The target is a VRR-NUC domain-containing protein from Pedobacter, and the sequence used here may be a single domain of it.

Target sequence: MPLEQPLTFTSEAAMQAAVFQYFWNNHPVTRRRIFHVPNGGSRNKIEAVQLRAQGVVKGITDLICLGDKGFFAIELKVNGGVVSTEQKEIHSLWRSLGHKVYVCWSYEETVEVINKEFNLC

The binder is a nanobody (VHH) of 126 residues, with this starting sequence: QVQLVESGGGLVQAGGSLRLSCAVSGRYADNLDMGWFRQAPGKEREFVAGIRWSGRRTYVADSAKGRFTISRDNAKNSVYLQMDSLKPEDTALYYCAADYDLAPDRFGREKKWDYWGQGTQVTVSS

Co-folded model of the target and the binder:
């Protein structure tokens, strides 16, 4: 059966924004329970050292979610994306501690996961 | 630790059908991408079919397209390979494989899969 993809994104940031806005607008129960921890972007070397000292950790997932059954995390990827070594290490660690980590390669896959974890229609 | 156990192999005549099963155990079994590989005598192991942890996307090797269907039942922690229109060249040891969230274009790369079953023999007679 062919898979239909009505929303196609070339940027992780654009897909992340679409997911976040969808849940904020359509499922108010998820507000303040789905959020992003900024941990990337271009920065000079001195600033990067200071941010790491303040607790910025490379490889943290794109979305942090507090569902009814506890914490789960979502890493978003667009086609051609790569799960970095730092991301794999974080994902493995969190899974070993008993937390679910999802790596999602589409908007639809991401929405399905969040719907499931929040027991939404 | 993830463990995979294949079953359902056997002897079948050409044109027949067979359904392989892979029972998956371990923490977060429903978060694993799953695949089937096969190895014929004297040949390298080759990709047959794969399915995303979500079940929303499947991948089937060209040699199996239209004949083999992969599916999963997360309630039973099981993955299935339905093999129809079997040919003698499908004779091989079939392996179930698993990994956490492979990139979609990496499903065919044998070395990217971390967990493997012991294999189940499929023999297709003329």

The site comprises a target strand (V101, Y102, V103), loop residues including V83, G98, K100 and W105, and helical residues including K88, H91, R95, E109, E112, V113, K116 and E117. Numbering is sequential along each chain and follows no antibody scheme. All structures and effects on binding are computed, not measured, and reflect a prediction model's assessment of the interface. Each trial is compared with the working design, the best so far. Initially this is the starting nanobody, which cannot be placed reliably on the target.

## Trial 1: N31→Y

Binder N31, in CDR1, has no assignable contacts and becomes a bulky aromatic residue. The predicted call is that N31→Y reduces binding. The variant also lacks a dependable pose, so there is no structural explanation, and the change is dropped.

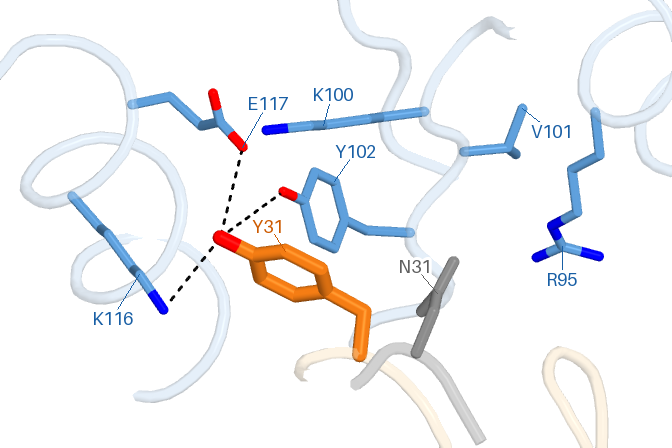
Binder change N31→Y, with the old side chain in gray, the new one in orange and target residues including K100, Y102 and K116 in blue. The close-ups each come from a single predicted structure, whose polar contacts are dashed; some don't hold up in repeat predictions, and the text doesn't count them.

## Trial 2: N31→D

The same asparagine becomes aspartate, similar in shape but negatively charged. In the prediction, N31→D seems to hurt binding. Placement remains too uncertain to suggest why, and the working design keeps N31.

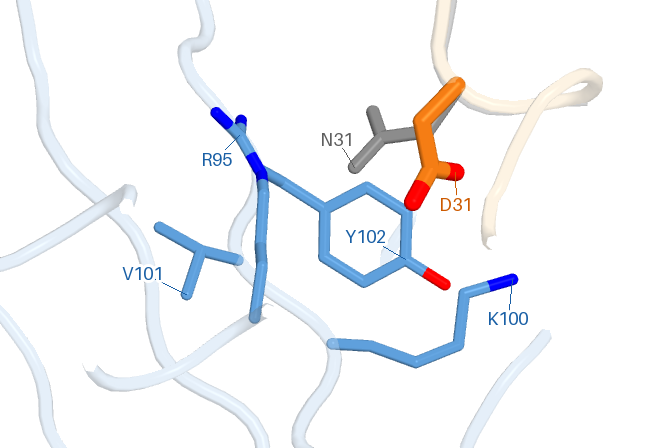
Binder change N31→D, with target R95, K100, V101 and Y102.

## Trial 3: D101→M

Binder D101, in CDR3 and likewise without defined partners, becomes methionine. Once D101→M is made, the modelled interaction is greatly strengthened, and the variant becomes the working design.

A credible pose emerges, in which M101 rests against target Y102, V103, C104 and E109 and makes a backbone hydrogen bond to target W105. A long nonpolar side chain probably suits this largely hydrophobic patch better than a short carboxylate, which is costly to remove from water.

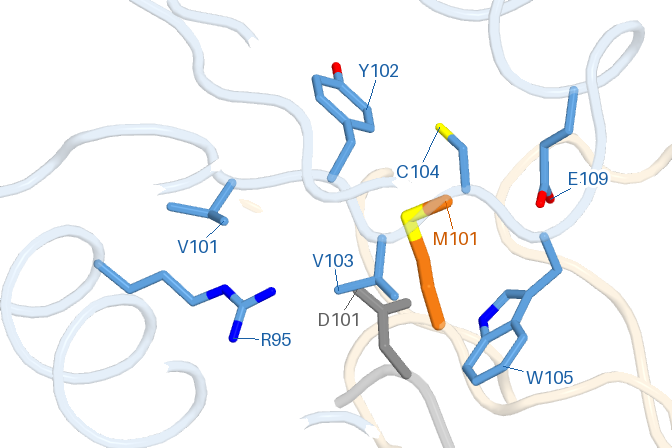
Binder change D101→M, with target residues including Y102, V103, C104, W105 and E109.

## Trial 4: Y28→L, N31→T, W53→L and M101→Y

In CDR1, binder Y28 lies against target G98, H99 and K100 and hydrogen-bonds to the G98 backbone, while binder N31 touches target K100 and Y102. In CDR2, W53 hydrogen-bonds to target E109 and contacts E112, V113 and K116. Binder M101 sits as just described. Introducing Y28→L, N31→T, W53→L and M101→Y is predicted to raise binding, and all four are carried forward.

The pose shifts. Binder Y101 now meets target V83, K88, H91 and V103, with hydrogen bonds to H91 and R95. Binder L28 touches target R95 and K100, binder T31 lies along target K100 to Y102, and binder L53 covers target Y102 and E109.

Elsewhere, binder D30 gains contact with target K100, but binder D30 and D33 approach the like charges of target E117 and E109, respectively. Binder R56 loses its salt bridge to target E112, and binder R106 its hydrogen bond to the target G81 backbone. Tyrosine's combination of packing and hydrogen bonding may help outweigh these costs, although no single change can be credited.

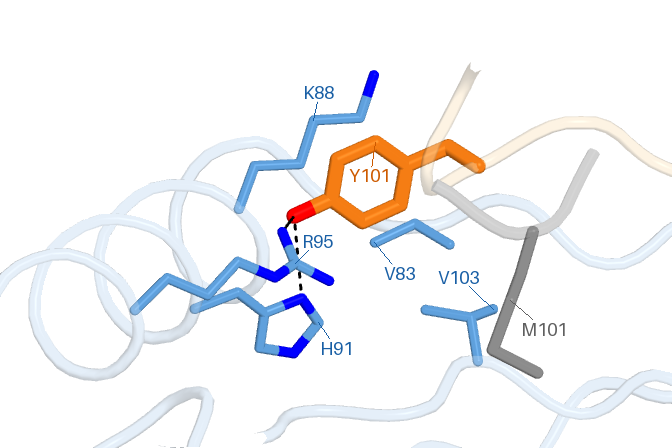
Binder change M101→Y, with the old binder laid onto the new pose beside target V83, K88, H91, R95 and V103.

## Trial 5: L53→V and Y100→R

Binder L53 contacts target Y102 and E109, and binder Y100, in CDR3, leans on target R95. There is reason to expect that L53→V with Y100→R makes binding much weaker, and neither is kept.

The shorter V53 reaches only target Y102, while binder R100 still touches target R95 and sets two positive charges side by side. Binder D30 loses its packing with target K100 and its salt bridge to K116, and binder T31 leaves target V101. New contacts from binder L28 to target G98 and H99, and from binder R52 to the target V103 backbone, apparently do not compensate. Repulsion and reduced packing could both contribute.

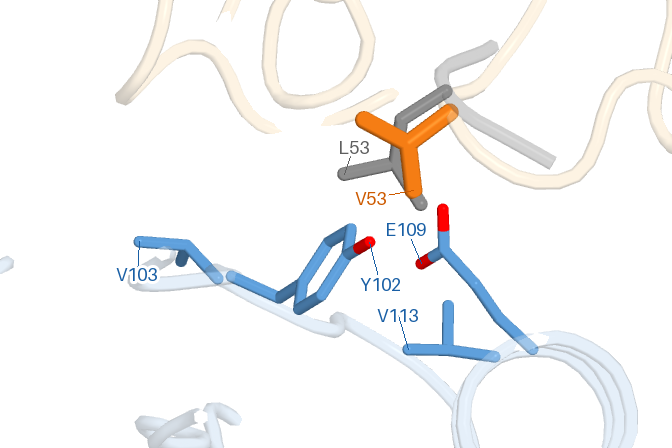
Binder change L53→V, with target Y102, V103, E109 and V113.

## Trial 6: S54→K

Binder S54, in CDR2, hydrogen-bonds to target E112. The computed call for S54→K is reduced binding, so serine stays.

The lysine extends across target Y102, E109 and V113 and hydrogen-bonds to the V103 backbone. The pose moves, and binder L53 loses contact with target Y102. Although a positive charge looks suited to this acidic region, the long side chain may displace a better arrangement.

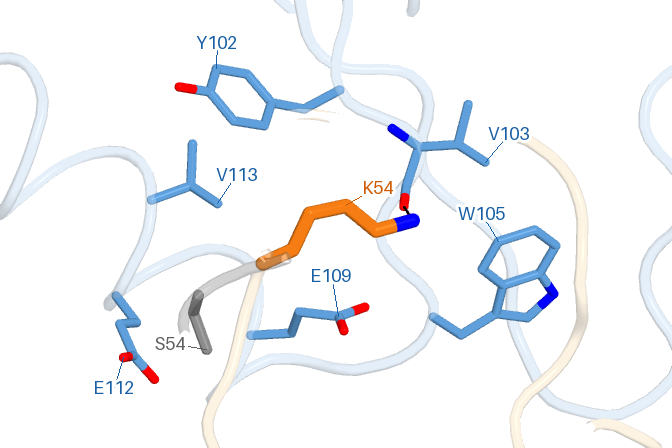
Binder change S54→K, with target residues including Y102, V103, E109, E112 and V113.

## Trial 7: R57→T

Binder R57, in CDR2, forms a salt bridge with target E112. R57→T seems not to matter for predicted binding, and the working design is unchanged.

T57 makes no persistent contact with the target. The lost bridge may be worth little because water competes for such charges, or because binder S54 and R56 also engage target E112.

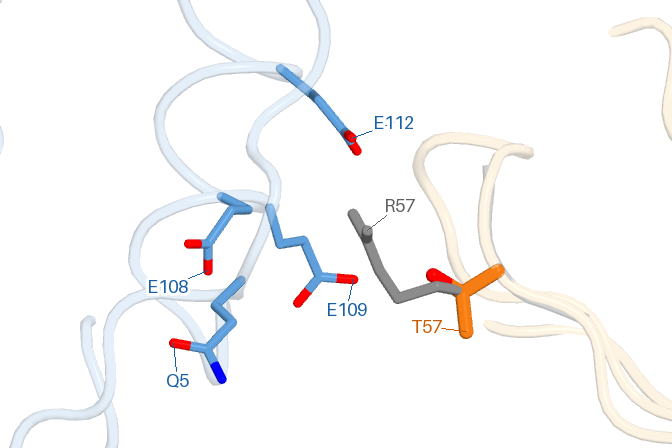
Binder change R57→T, with target Q5, E108, E109 and E112.

## Trial 8: A103→W

Binder A103, in CDR3, sits against target W105. With A103→W in place, the modelled interaction is undermined, and alanine is retained.

The much larger tryptophan finds no partner beyond target W105. The salt bridge to target E112 passes from binder R57 to R56, binder R52 gains a hydrogen bond to the target V103 backbone, and binder D30 stops packing against target K100. The added bulk may unsettle the interface, but these mixed effects give no clear cause.

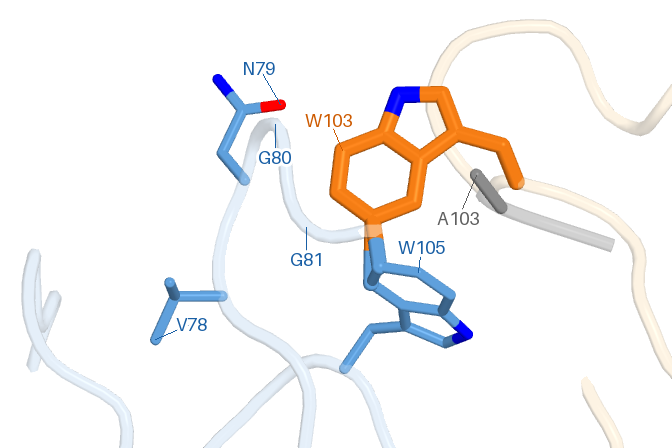
Binder change A103→W, with target residues including N79, G81 and W105.

## Trial 9: L28→R and R56→H

Binder L28 touches target R95 and K100, and binder R56, in CDR2, lies against target E112. Introducing L28→R and R56→H is expected to lower binding sharply, and both are discarded.

The nanobody can no longer be positioned with confidence. An arginine beside two basic target residues is a plausible source of repulsion, though its effect cannot be separated from the loss of R56.

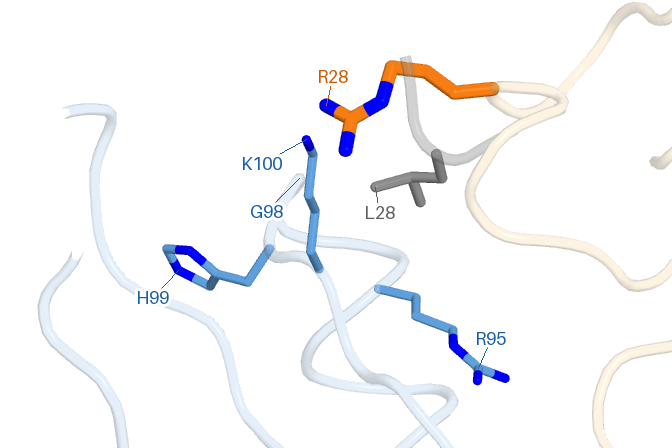
Binder change L28→R, with target R95, G98, H99 and K100.

## Trial 10: R52→M

Binder R52, in CDR2, forms a salt bridge with target E109. There is reason to expect much weaker binding from R52→M, so the arginine remains.

Methionine still touches target E109 but cannot pair with its charge. Because this change is made alone, it suggests that this bridge matters far more than the one removed in trial 7. The arginine may also offset the repulsion between binder D33 and target E109.

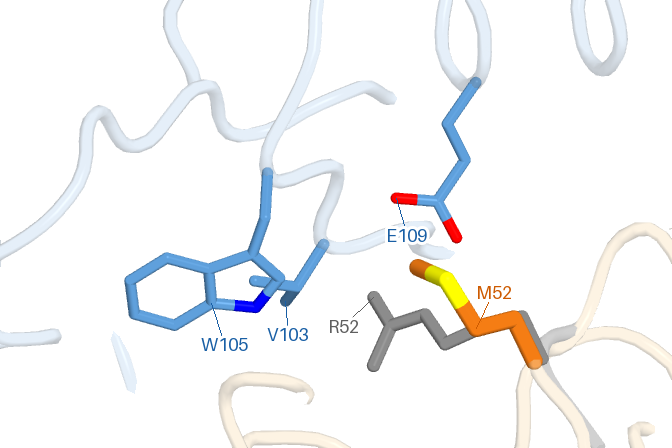
Binder change R52→M, with target V103, W105 and E109.

## Trial 11: D30→S and Y101→Q

Binder D30, in CDR1, forms salt bridges with target K100 and K116 and a hydrogen bond to Y102, while lying near E117. Binder Y101 contacts target V83, K88, H91 and V103 and hydrogen-bonds to H91 and R95. The prediction for D30→S with Y101→Q is greatly reduced binding, and the pair is dropped.

No reliable pose remains. Serine lacks the charge to pair with the lysines, and glutamine lacks the ring's packing surface, so either loss or both could be responsible.

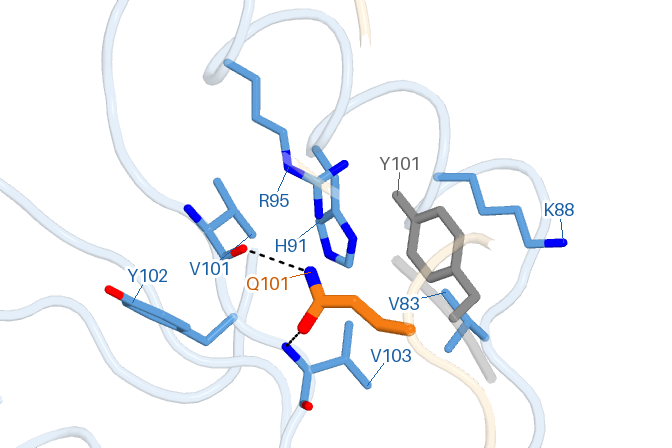
Binder change Y101→Q, with target residues including V83, K88, H91, R95 and V103.

## Trial 12: S54→T and L102→T

Binder S54 hydrogen-bonds to target E112, while binder L102, in CDR3, only grazes target W105. Together, S54→T and L102→T seem to help predicted binding, and both enter the working design.

T54 keeps the hydrogen bond and adds packing against target E112, while T102 remains at the margin of target W105. Packing is lost between binder D30 and target K100, and between binder Y101 and target H91. The gain may come from the extra methyl group at binder position 54, from a more polar residue at 102, or from both.

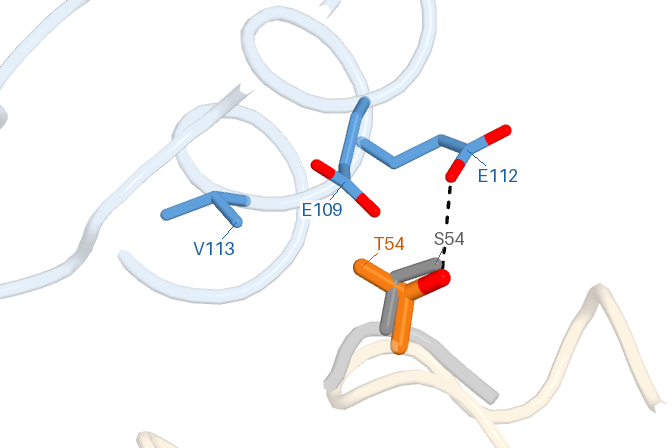
Binder change S54→T, with target E109, E112 and V113.

## Trial 13: R52→Y and L53→F

Binder R52 pairs with target E109, and binder L53 touches target Y102 and E109. Once R52→Y and L53→F are made, the computed interaction is severely undermined, and neither is adopted.

Y52 contacts target W105 and E109 and hydrogen-bonds to the backbone of V103 and W105, while F53 meets target Y102 and V113. Binder R57 switches its salt bridge from target E112 to E109, and binder T54 loses its hydrogen bond to target E112. As in trial 10, removing the charge at position 52 is a likely cost, though the phenylalanine may add to it.

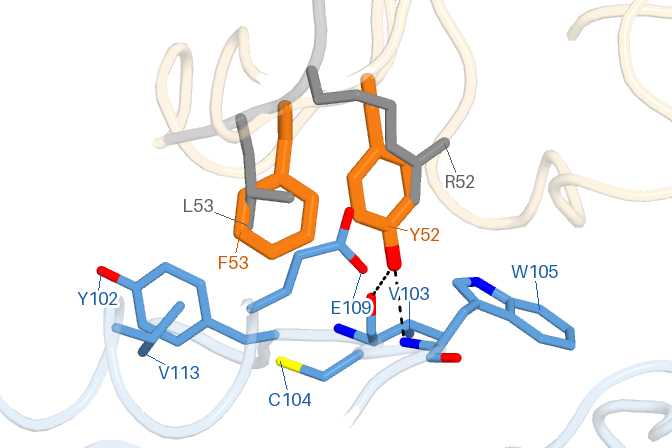
Binder changes R52→Y and L53→F, with target residues including Y102, V103, W105, E109 and V113.

## Trial 14: T31→Y

Binder T31 fits against target K100 and Y102. Introducing T31→Y is predicted to lower binding greatly, and threonine is kept.

The variant has no well-defined placement. Tyrosine is also unfavorable here in trial 1, which suggests that this position has little room for a large ring.

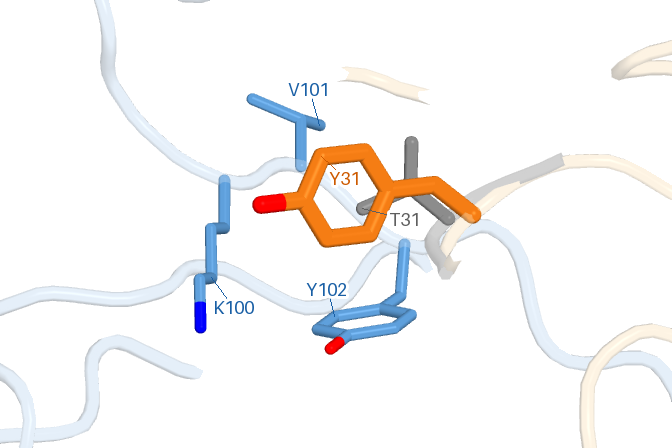
Binder change T31→Y, with target K100, V101 and Y102.

## Trial 15: D30→I, R57→H, Y101→T and P104→F

Binder D30 pairs with target K100 and K116, and binder R57 with target E112. Binder Y101 engages target V83, K88, H91, R95 and V103, and binder P104, in CDR3, rests on target W105. The expectation is that D30→I, R57→H, Y101→T and P104→F together make binding far weaker, and none is retained.

The pose again becomes uncertain. Since R57 appears dispensable in trial 7, the changes at 30 and 101, positions also altered in trial 11, are likelier causes, although P104→F may contribute.

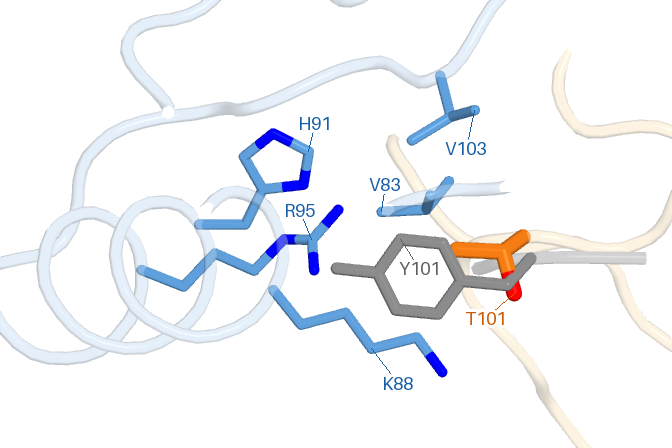
Binder change Y101→T, with target V83, K88, H91, R95 and V103.

## The resulting design

The best design overall comes from trial 12. It carries Y28→L, N31→T, W53→L, S54→T, D101→Y and L102→T, has a confidently modelled interface, and is predicted to bind far better than the start.

Final sequence: QVQLVESGGGLVQAGGSLRLSCAVSGRLADTLDMGWFRQAPGKEREFVAGIRLTGRRTYVADSAKGRFTISRDNAKNSVYLQMDSLKPEDTALYYCAADYYTAPDRFGREKKWDYWGQGTQVTVSS

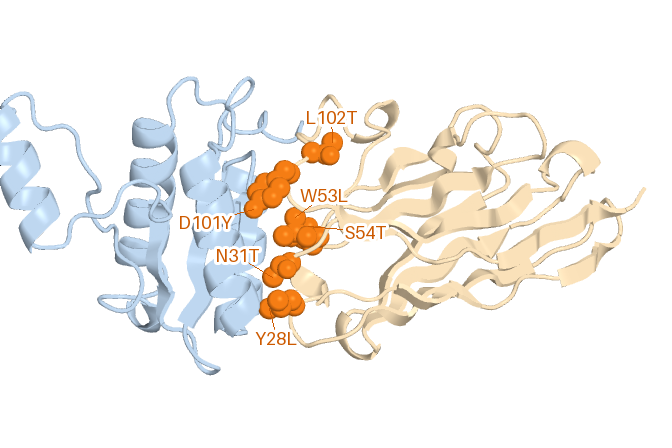
The whole final complex, with the target in pale blue, the binder in pale orange and side chains that differ from the start as orange spheres.

In CDR3, the predictions favor a large, mostly nonpolar side chain at binder position 101. In the best design this is a tyrosine, which packs against target V83, K88 and V103 and hydrogen-bonds to H91 and R95. Binder Y100 also meets target R95, and the compact binder residues A103 and P104 lie against target W105.

In CDR2, they favor arginine at 52 facing target E109, a medium-sized hydrophobic residue at 53 against target Y102, and a small hydroxyl-bearing residue at 54 for target E112. Position 57 appears more tolerant. In CDR1, the favored arrangement has leucine at 28, aspartate at 30 between target K100 and K116, and a small residue at 31. The preferences at 28, 30, 53 and 100 rest only on combined changes.

The predictions argue against removing the charge at binder position 52, adding bulk at 31 or 103, or placing lysine at 54. Less certainly, they disfavor positive charge at 28 or 100, near target R95, and smaller polar residues at 101.